# Designing a nanobody against a plasmid stabilization system protein

The target was a plasmid stabilization system protein from Eubacteriales, possibly a single domain of it.

Target sequence: MGKVEYSPKAQEDLWKIRAYIIENFGIDTAQKALVKITASINRLGEYPLLGVSLSKMFDVSTDYMYLFCGKNYVFYRIEGNIVKVVRVLNEQQDFLRVLFEIYIDSDEDEDQ

Starting nanobody (numbered sequentially, not by an antibody scheme): QVQLVESGGGLVRTGGSLRLSCAASGSGISHSVRKWYRQAPGLQREWIATIFTPDLIRYASSVEGRFTGSRENEETVYLYLNNLEPEDTAVYYCEVIDVKTGESYWGQGTQVTVSS

Structure prediction before any mutation:
Amino acid sequence: MGKVEYSPKAQEDLWKIRAYIIENFGIDTAQKALVKITASINRLGEYPLLGVSLSKMFDVSTDYMYLFCGKNYVFYRIEGNIVKVVRVLNEQQDFLRVLFEIYIDSDEDEDQ
Amino acid sequence: QVQLVESGGGLVRTGGSLRLSCAASGSGISHSVRKWYRQAPGLQREWIATIFTPDLIRYASSVEGRFTGSRENEETVYLYLNNLEPEDTAVYYCEVIDVKTGESYWGQGTQVTVSS
């Protein structure tokens, strides 16, 4: 049974998403959205390969993946039995540029 | 479904230039990544370039500096082929990937022939 861990930045992402939804749509809507997002993320713990491999996008070997859920992209990496959630980004953000930045910030030139 | 058409291929002399076009339509193209490949006779398909967004484009090292990708709009991307050599002769293909699902769609290709 796999585990899910959130990076500090992913936790910050979820907090910002919640705050944005509260401000624009109210607390009930925000709670429903977060429940859906976290349920999908928890499902990755059992089924880590549900997402799309970033290798398909960048033509390099990598463990990074993403899953689209509830208007958000969950960017994650599989390390042994642990799914590590790196970022959670709304579809209106520059998702692909952020993924590019994370890939470069990983400083793993061999993934190229 | 997604339909896509590559165009702009042709016969050109060594040192010449061409502009290839990849025009796509259908559901899922608004959040799509476009990838260019080429395939010479008897060889495996070779990745050339990926257009993620208008501002984020990556190239294979074999063509970097000579080929330039651009995105015109949601439907159409281009690949500018410059300083062409006979070894660039191939059928060039565009792949459209729906980012939300990871599903891929391919065109029938456009022939590029570079003469000496």
């Amino acid at each position: 049974m796999g585990k899910v861990e959130y990076s500090p930045k992913a936790q910050e992402d979820l907090w910002k998403i919640r705050a944005y939804i509260i401000e624009n749509f109210g607390i009930d809507t925000a709670q429903k959205a977060l429940v859906k997002i976290t349920a999908s993320i928890n499902r990755l713990g059992e089924y880590p390969l549900l997402g799309v491999s970033l290798s398909k996008m960048f033509d390099v070997s990598t463990d990074y993946m993403y899953l689209f859920c509830g208007k958000n992209y969950v960017f994650y990496r599989i390390e042994g039995n642990i799914v590590k959630v790196v970022r959670v980004l709304n579809e209106q953000q520059d998702f692909l540029r952020v993924l590019f930045e994370i890939y470069i910030d990983s400083d793993e030139d061999e993934d190229q | 479904q997604v339909q896509l058409v590559e165009s702009g291929g042709g016969l050109v002399r060594t040192g010449g230039s061409l502009r290839l076009s990849c025009a796509a339509s259908g559901s899922g193209i608004s959040h799509s990544v476009r990838k260019w490949y080429r395939q010479a006779p008897g060889l495996q398909r070779e990745w050339i370039a990926t257009i993620f967004t208008p501002d984020l484009i990556r190239y294979a090292s074999s063509v970097e500096g000579r080929f330039t990708g651009s995105r015109e709009n949601e439907e159409t991307v281009y690949l500018y082929l410059n300083n062409l050599e006979p070894e660039d002769t191939a059928v060039y293909y565009c792949e459209v990937i729906d980012v939300k699902t990871g599903e891929s769609y391919w065109g029938q290709g456009t022939q590029v022939t570079v003469s000496s």

All structures and effects of sequence changes described here were inferred from computer predictions, not measured.

## Variant 1: K35R, T53F, G102V

The binder's K35, in CDR1, formed a salt bridge with target D59 and a hydrogen bond to the backbone of target K56. T53, in CDR2, rested on target L96, and G102, in CDR3, hydrogen-bonded through its backbone to target K56.

With these replacements in place, the binder was predicted to bind far worse, and no reliable pose emerged. All three added bulk, so crowding was plausible, but the effect could not be assigned to any one.

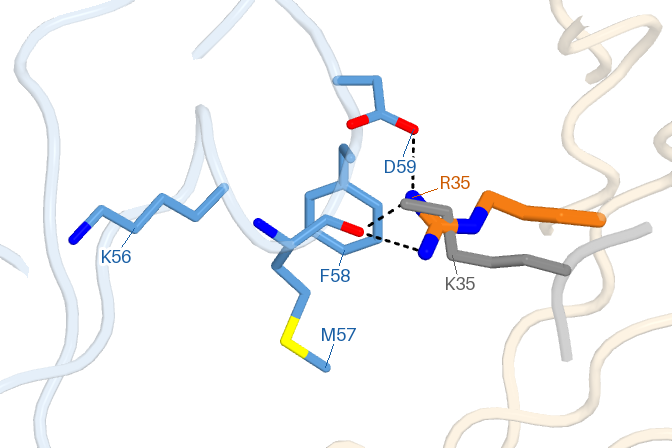
K35R near target K56, M57, F58 and D59, with the old side chain gray, the new one orange and target residues blue. The close-ups each come from a single predicted structure, whose polar contacts are dashed; the text goes by what most predictions agree on, which may be fewer bonds.

## Variant 2: R58K, V99P, K100R

The binder's R58, in CDR2, lay against target F100. In CDR3, V99 made a backbone hydrogen bond to target Y66 and packed on Y66, Y73 and F95, while K100 touched target F68 and paired with E91.

These replacements reduced predicted binding. Both swaps between basic residues preserved their contacts. Proline kept the hydrogen bond but packed only on target F95, making lost aromatic packing a possible cause.

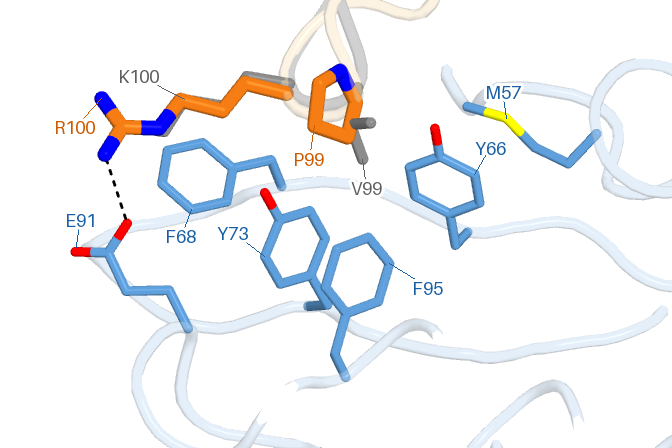
V99P and K100R among target Y66, F68, Y73, E91 and F95.

## Variant 3: G102E

This replacement put an acidic side chain on the CDR3 glycine whose backbone bonded to target K56.

The G102E variant was expected to bind far less strongly, and it could not be placed confidently on the target. Glycine fits tight spaces and adopts backbone angles that other residues resist, and either property may have mattered here.

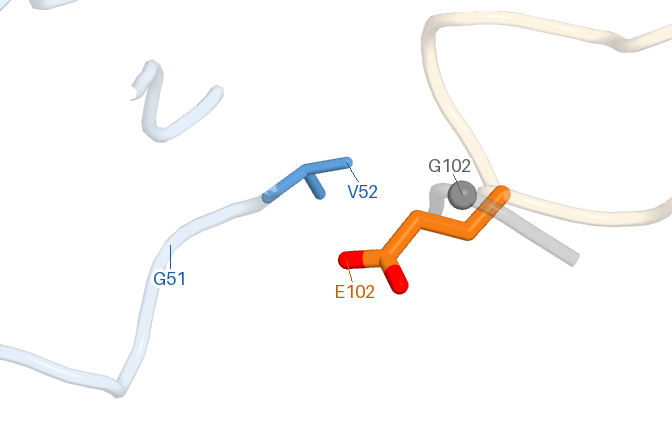
G102E beside target G51 and V52.

## Variant 4: V99P

The binder's V99, which sat against target Y66, Y73 and F95, was now changed alone.

With V99P in place, modelled binding was worse. Packing on target Y66 and Y73 disappeared again, and the binder's I97, G102 and S104 all lost contact with target K56. The rigid proline probably reshaped CDR3 in a way that did not suit the starting binder.

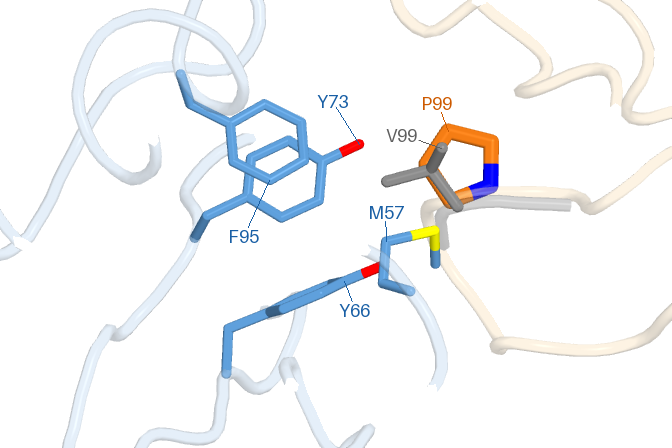
V99P with target M57, Y66, Y73 and F95.

## Variant 5: D55E, R58I, K100W, T101V

In CDR2, the binder's D55 paired with target R97, and R58 lay on target F100. In CDR3, K100 contacted target F68 and E91, and T101 only grazed target V52.

In this binder, the four replacements lowered predicted binding. The pose shifted, and I58 reached target F100, Y103 and I104, while the binder's S30 and H31 bonded to target Q92. However, E55 and V101 had no stable partner, W100 kept only target F68, and K35 lost both its interactions. The new contacts apparently did not repay the loss of three salt bridges.

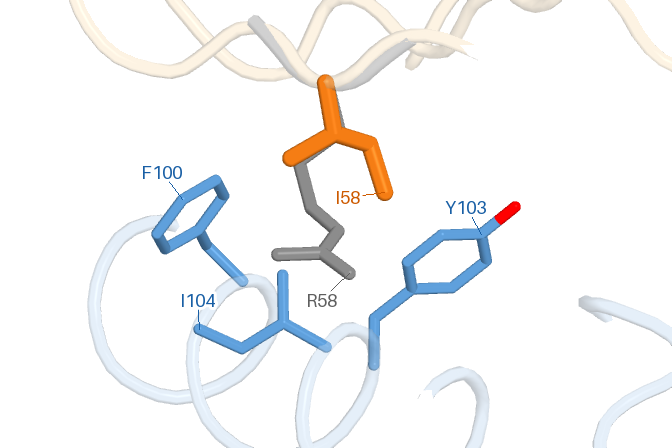
R58I near target F100, Y103 and I104, with the old binder superimposed on the new pose.

## Variant 6: T50N, L56D, K100R, G102M

The binder's T50 hydrogen-bonded to target D59, and L56 packed on target F100, both from CDR2. K100 met target F68 and E91, and G102 bonded to target K56.

This variant was computed to bind far less strongly and had no dependable pose. Losing the glycine may have sufficed, as in variant 3, although the other replacements could have contributed.

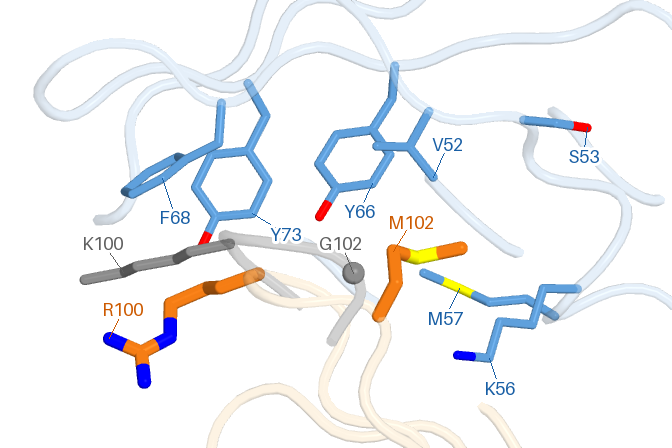
G102M and K100R near target V52, K56, Y66, F68 and Y73.

## Variant 7: V33T, T53P, S104F

The binder's V33, in CDR1, touched target M57, and T53 touched target L96. S104, in CDR3, hydrogen-bonded to target K56.

With these in place, the prediction was for far worse binding, with no settled pose. The replacements made a hydrophobic contact more polar, constrained the CDR2 backbone and removed a bonding hydroxyl. Any of these might have been costly.

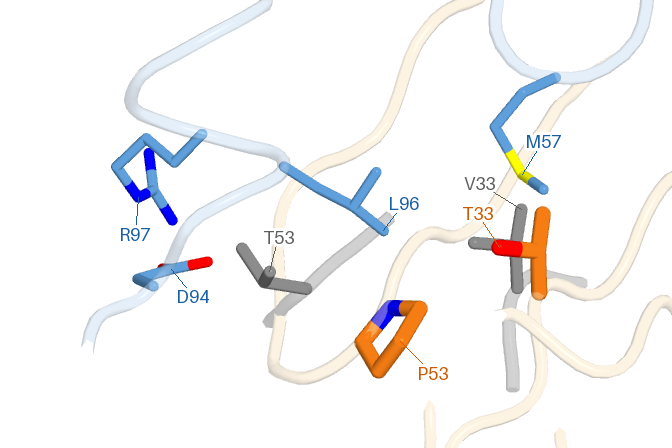
V33T and T53P near target M57, D94, L96 and R97.

## Variant 8: R58K, I97P, T101G

The binder's I97, in CDR3, packed on target K56 and M57. R58 rested on target F100, and T101 barely reached target V52.

Together, the replacements sharply reduced modelled binding and left the pose uncertain. Proline and glycine both alter backbone preferences, so a distorted CDR3 was a reasonable, though untested, explanation.

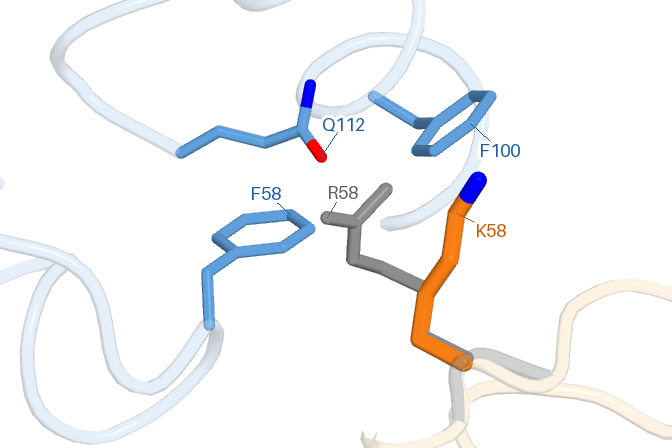
R58K near target F58, F100 and Q112, with the variant superimposed on the earlier design's pose.

## Variant 9: R58W, I97Y, V99I

Each of these binder positions supplied packing: R58 on target F100, I97 on target K56 and M57, and V99 on target Y66, Y73 and F95.

The variant was predicted to bind far less strongly, and no trustworthy complex was obtained. Larger hydrophobic side chains help only where there is room, and these may have overfilled the interface.

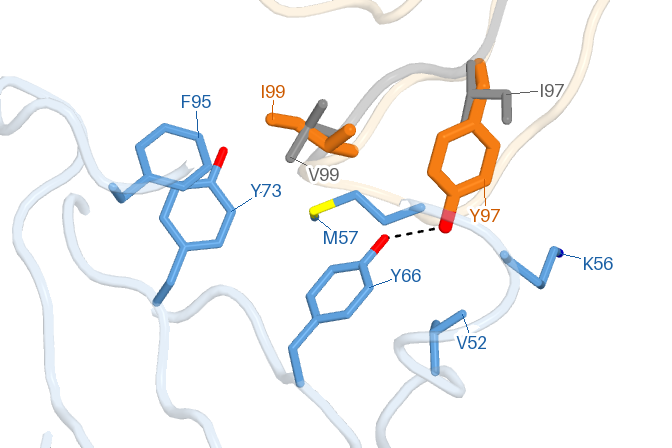
V99I and I97Y near target K56, M57, Y66, Y73 and F95.

## Variant 10: K35L, R58L, I97K

The binder's K35 held target D59 and the K56 backbone, R58 covered target F100, and I97 leaned on target K56 and M57.

With these replacements, expected binding was far worse, and the binder found no clear placement. Leucine could not reproduce K35's polar bonds, and a lysine at 97 might have been repelled by target K56. Neither effect was isolated.

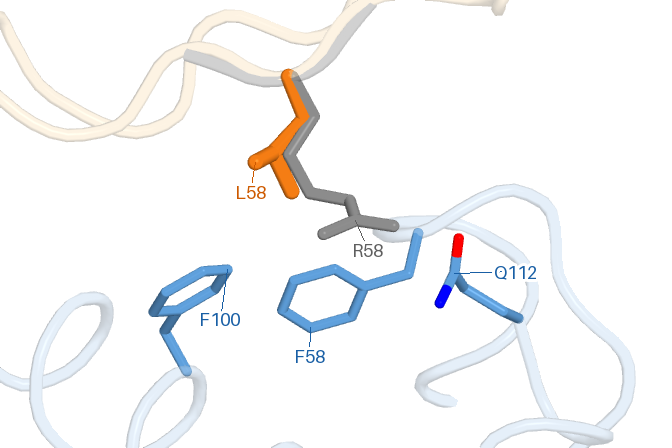
R58L near target F58, F100 and Q112, with the variant overlaid on the earlier design's pose.

## Variant 11: H31Y, E95R, I97L, V99T

The binder's H31, in CDR1, only brushed target E91, as did E95, in CDR3, target K56. I97 packed on target K56 and M57, and V99 on target Y66, Y73 and F95.

In this binder, the replacements weakened predicted binding. Y31 and R95 contributed little contact, and L97 kept only target M57. T99 touched target M57, retained the backbone bond to Y66 and hydrogen-bonded to Y73, but gave up the aromatic packing. That loss, along with V33's contact with target M57, may have outweighed new hydrogen bonds from the binder's K35 and Y37.

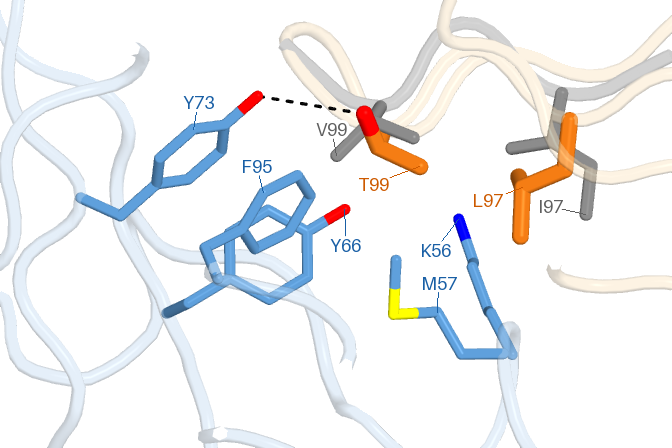
V99T and I97L with target K56, M57, Y66, Y73 and F95.

## Variant 12: L56D

The binder's L56 lay against F100, in a helical part of the target.

The L56D variant was modelled as binding less strongly. Aspartate still touched target F100, but the neighboring binder residue D55 lost its salt bridge to target R97. A carboxylate is a poor partner for an aromatic face, and adjacent negative charges may also have disturbed the loop.

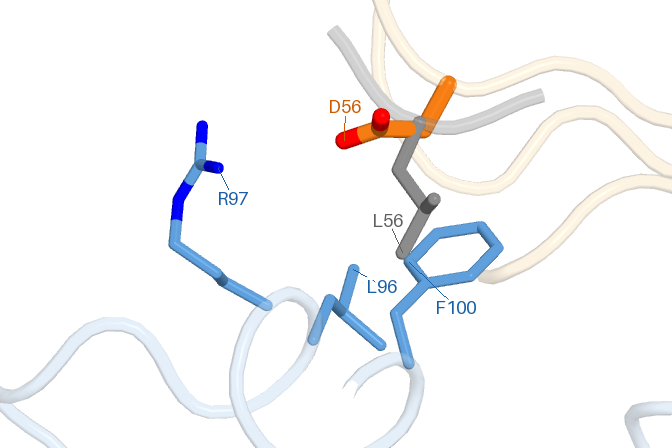
L56D beside target L96, R97 and F100.

## Variant 13: G102D

The binder's G102, bonded by its backbone to target K56, received a shorter acidic side chain than in variant 3.

With G102D in place, predicted binding was far worse, again without a credible pose. All four substitutes tried here had appeared in variants that fared this way, two of them alone. This suggested a need for glycine itself.

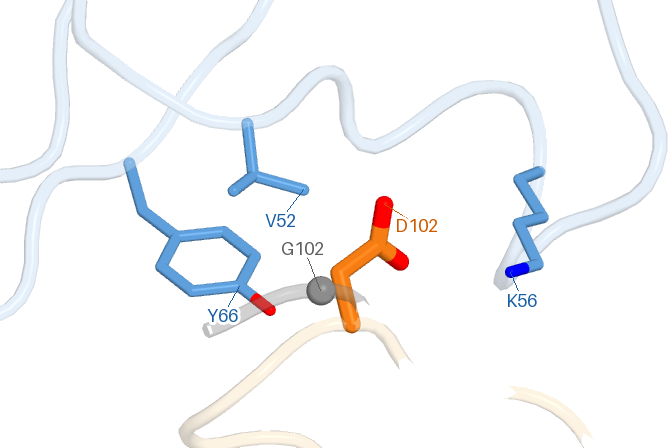
G102D near target V52, K56 and Y66.

## Variant 14: L56P, R58H, I97L

The binder's L56 and R58 both packed on target F100, and I97 packed on target K56 and M57.

These replacements greatly reduced computed binding. All three new residues kept those partners, but the binder lost the bonds from T50 to target D59 and from D55 to target R97. V99 also traded packing on target Y66 for M57. Proline may have bent CDR2, though the contacts did not fully explain so large a drop.

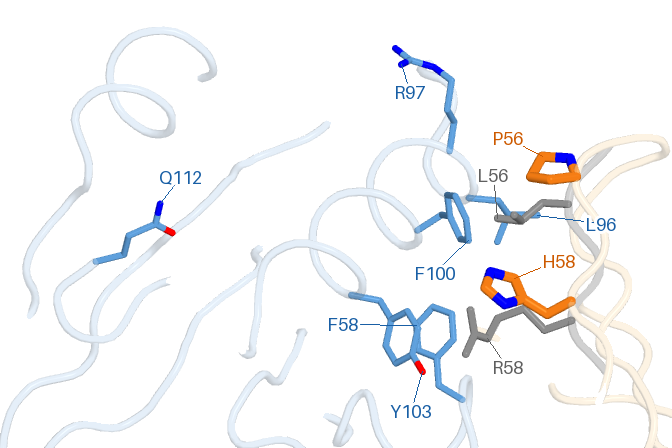
R58H and L56P near target F58, L96, R97, F100 and Y103.

## Variant 15: F52L, P54E, K100R

The starting binder was still the best design so far. In its CDR2, F52 packed on target M57 and F58, and P54 had no steady partner. K100 contacted target F68 and E91.

This variant was predicted to bind more strongly and became the best design so far, carrying all three replacements forward. L52 and R100 kept their predecessors' partners, and E54 made no lasting contact, so these contacts did not explain the gain. A better-fitting leucine or a loop freed from proline was conceivable.

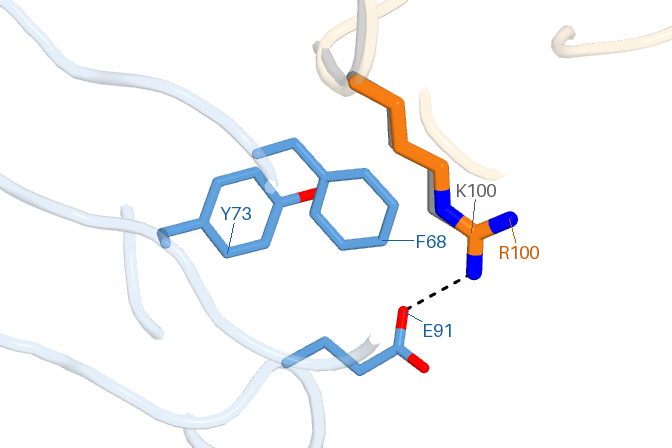
K100R with target F68, Y73 and E91.

## Variant 16: V33I, R58K, V99P, E103Q

The binder's V33 touched target M57, and R58 now bonded to the backbone of target F58 as well as packing on F100. V99 held its contacts with target Y66, Y73 and F95, while E103, in CDR3, had no stable partner.

With these replacements in place, the binder was expected to bind better, and all four joined the best design so far. I33 spanned target M57 and L96, K58 packed on target F58 and Y103, and the binder's H31 gained target F95. P99 again kept only the target Y66 backbone bond and F95 packing, Q103 stayed out of contact, and R100 lost its salt bridge to target E91.

Broader hydrophobic packing probably compensated for the losses. V99P had been unfavorable alone, so it was either suited to this new background or carried by the other replacements.

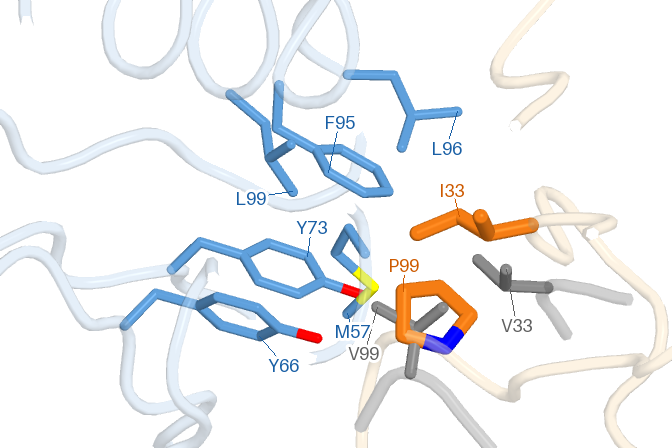
V99P and V33I among target M57, Y66, Y73, F95, L96 and L99.

## Variant 17: H31S, L56Q, K58F

The binder's H31 packed on target F95, L56 on target R97 and F100, and K58 on target F58 and Y103.

In this binder, the replacements cut predicted binding severely. S31 made no steady contact, Q56 kept only target R97, and the new phenylalanine at 58 touched only target F100. The binder's L52 also lost target F100. Thinner coverage of the target's aromatic residues was the likely cause, and variant 16 remained the best design so far.

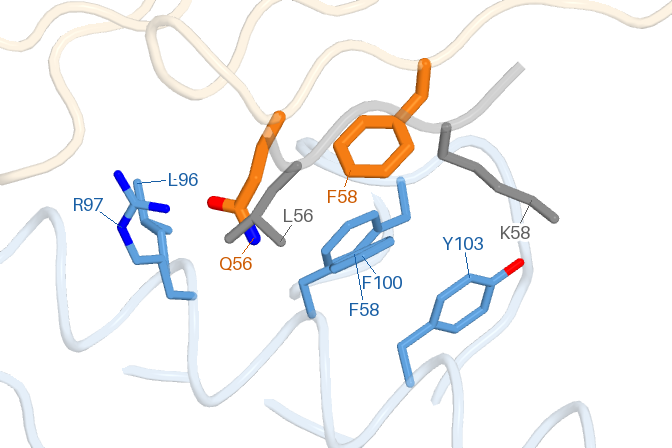
L56Q and K58F near target F58, L96, R97, F100 and Y103.

## Variant 18: D98L

The binder's D98, in CDR3 between I97 and P99, had no steady contact with the target.

The D98L variant was computed to bind more strongly and was kept. Leucine made no steady contact either. Instead, the binder's H31 gained target L96, T50 gained target Y103, and K35 traded its hydrogen bond to the target K56 backbone for one to the M57 backbone. Packing of K35 on target M57, and of framework W47 on target D59, was lost. The benefit was presumably indirect, through a change in how CDR3 sat.

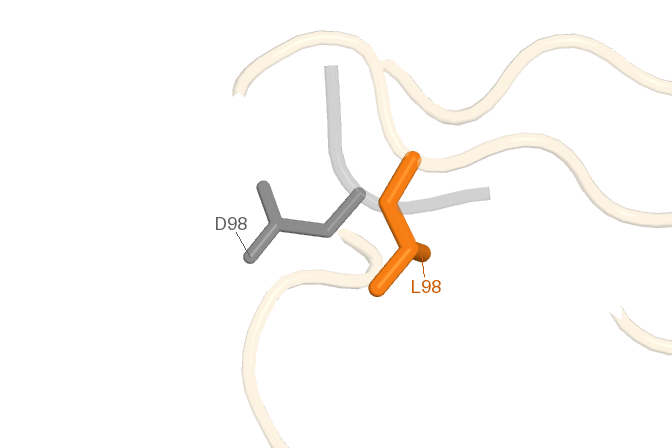
D98L, with no target residue close enough to be drawn.

## What the target wants from a binder

Variant 18 was the best design overall, carrying V33I, F52L, P54E, R58K, D98L, V99P, K100R and E103Q. It had a confidently modelled interface and was predicted to bind far better than the start.

Final sequence: QVQLVESGGGLVRTGGSLRLSCAASGSGISHSIRKWYRQAPGLQREWIATILTEDLIKYASSVEGRFTGSRENEETVYLYLNNLEPEDTAVYYCEVILPRTGQSYWGQGTQVTVSS

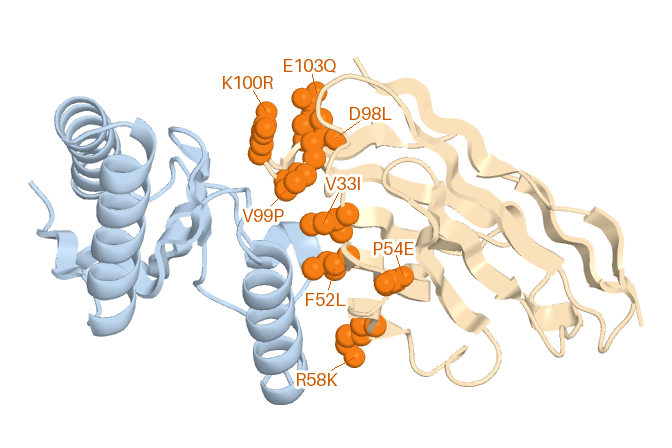
The final complex, with the target pale blue, the binder pale orange and side chains that differ from the start as orange spheres.

The predictions favored broad coverage of the target's hydrophobic helical surface. Aliphatic residues did much of this: the binder's I33 and I97 on target M57, I33 and L52 on target L96, and L52 and L56 on target F100. The binder's H31 added a ring against target F95 and L96, and the small threonines at 50 and 53 covered target F58, Y103 and L96. At target Y66, Y73 and F95, a compact nonpolar residue at binder position 99 supplied packing and a backbone hydrogen bond, with the choice of valine or proline apparently depending on context.

Long basic side chains suited the sites where hydrophobic and acidic residues met. In the final model, the binder's K58 lay along target F100, Y103 and I104 and paired with D107, while R100 lay on target F68 and again paired with E91. The binder's K35 bonded to the target M57 backbone. Away from direct contact, the predictions favored leucine over aspartate at binder position 98.

The clearest things to avoid were replacing the binder's G102 and putting an acid at position 56. Variants with polar residues at 33 or 99, or with proline, tyrosine or lysine at 97, were also disfavored in the predictions, although those replacements were only tried alongside others.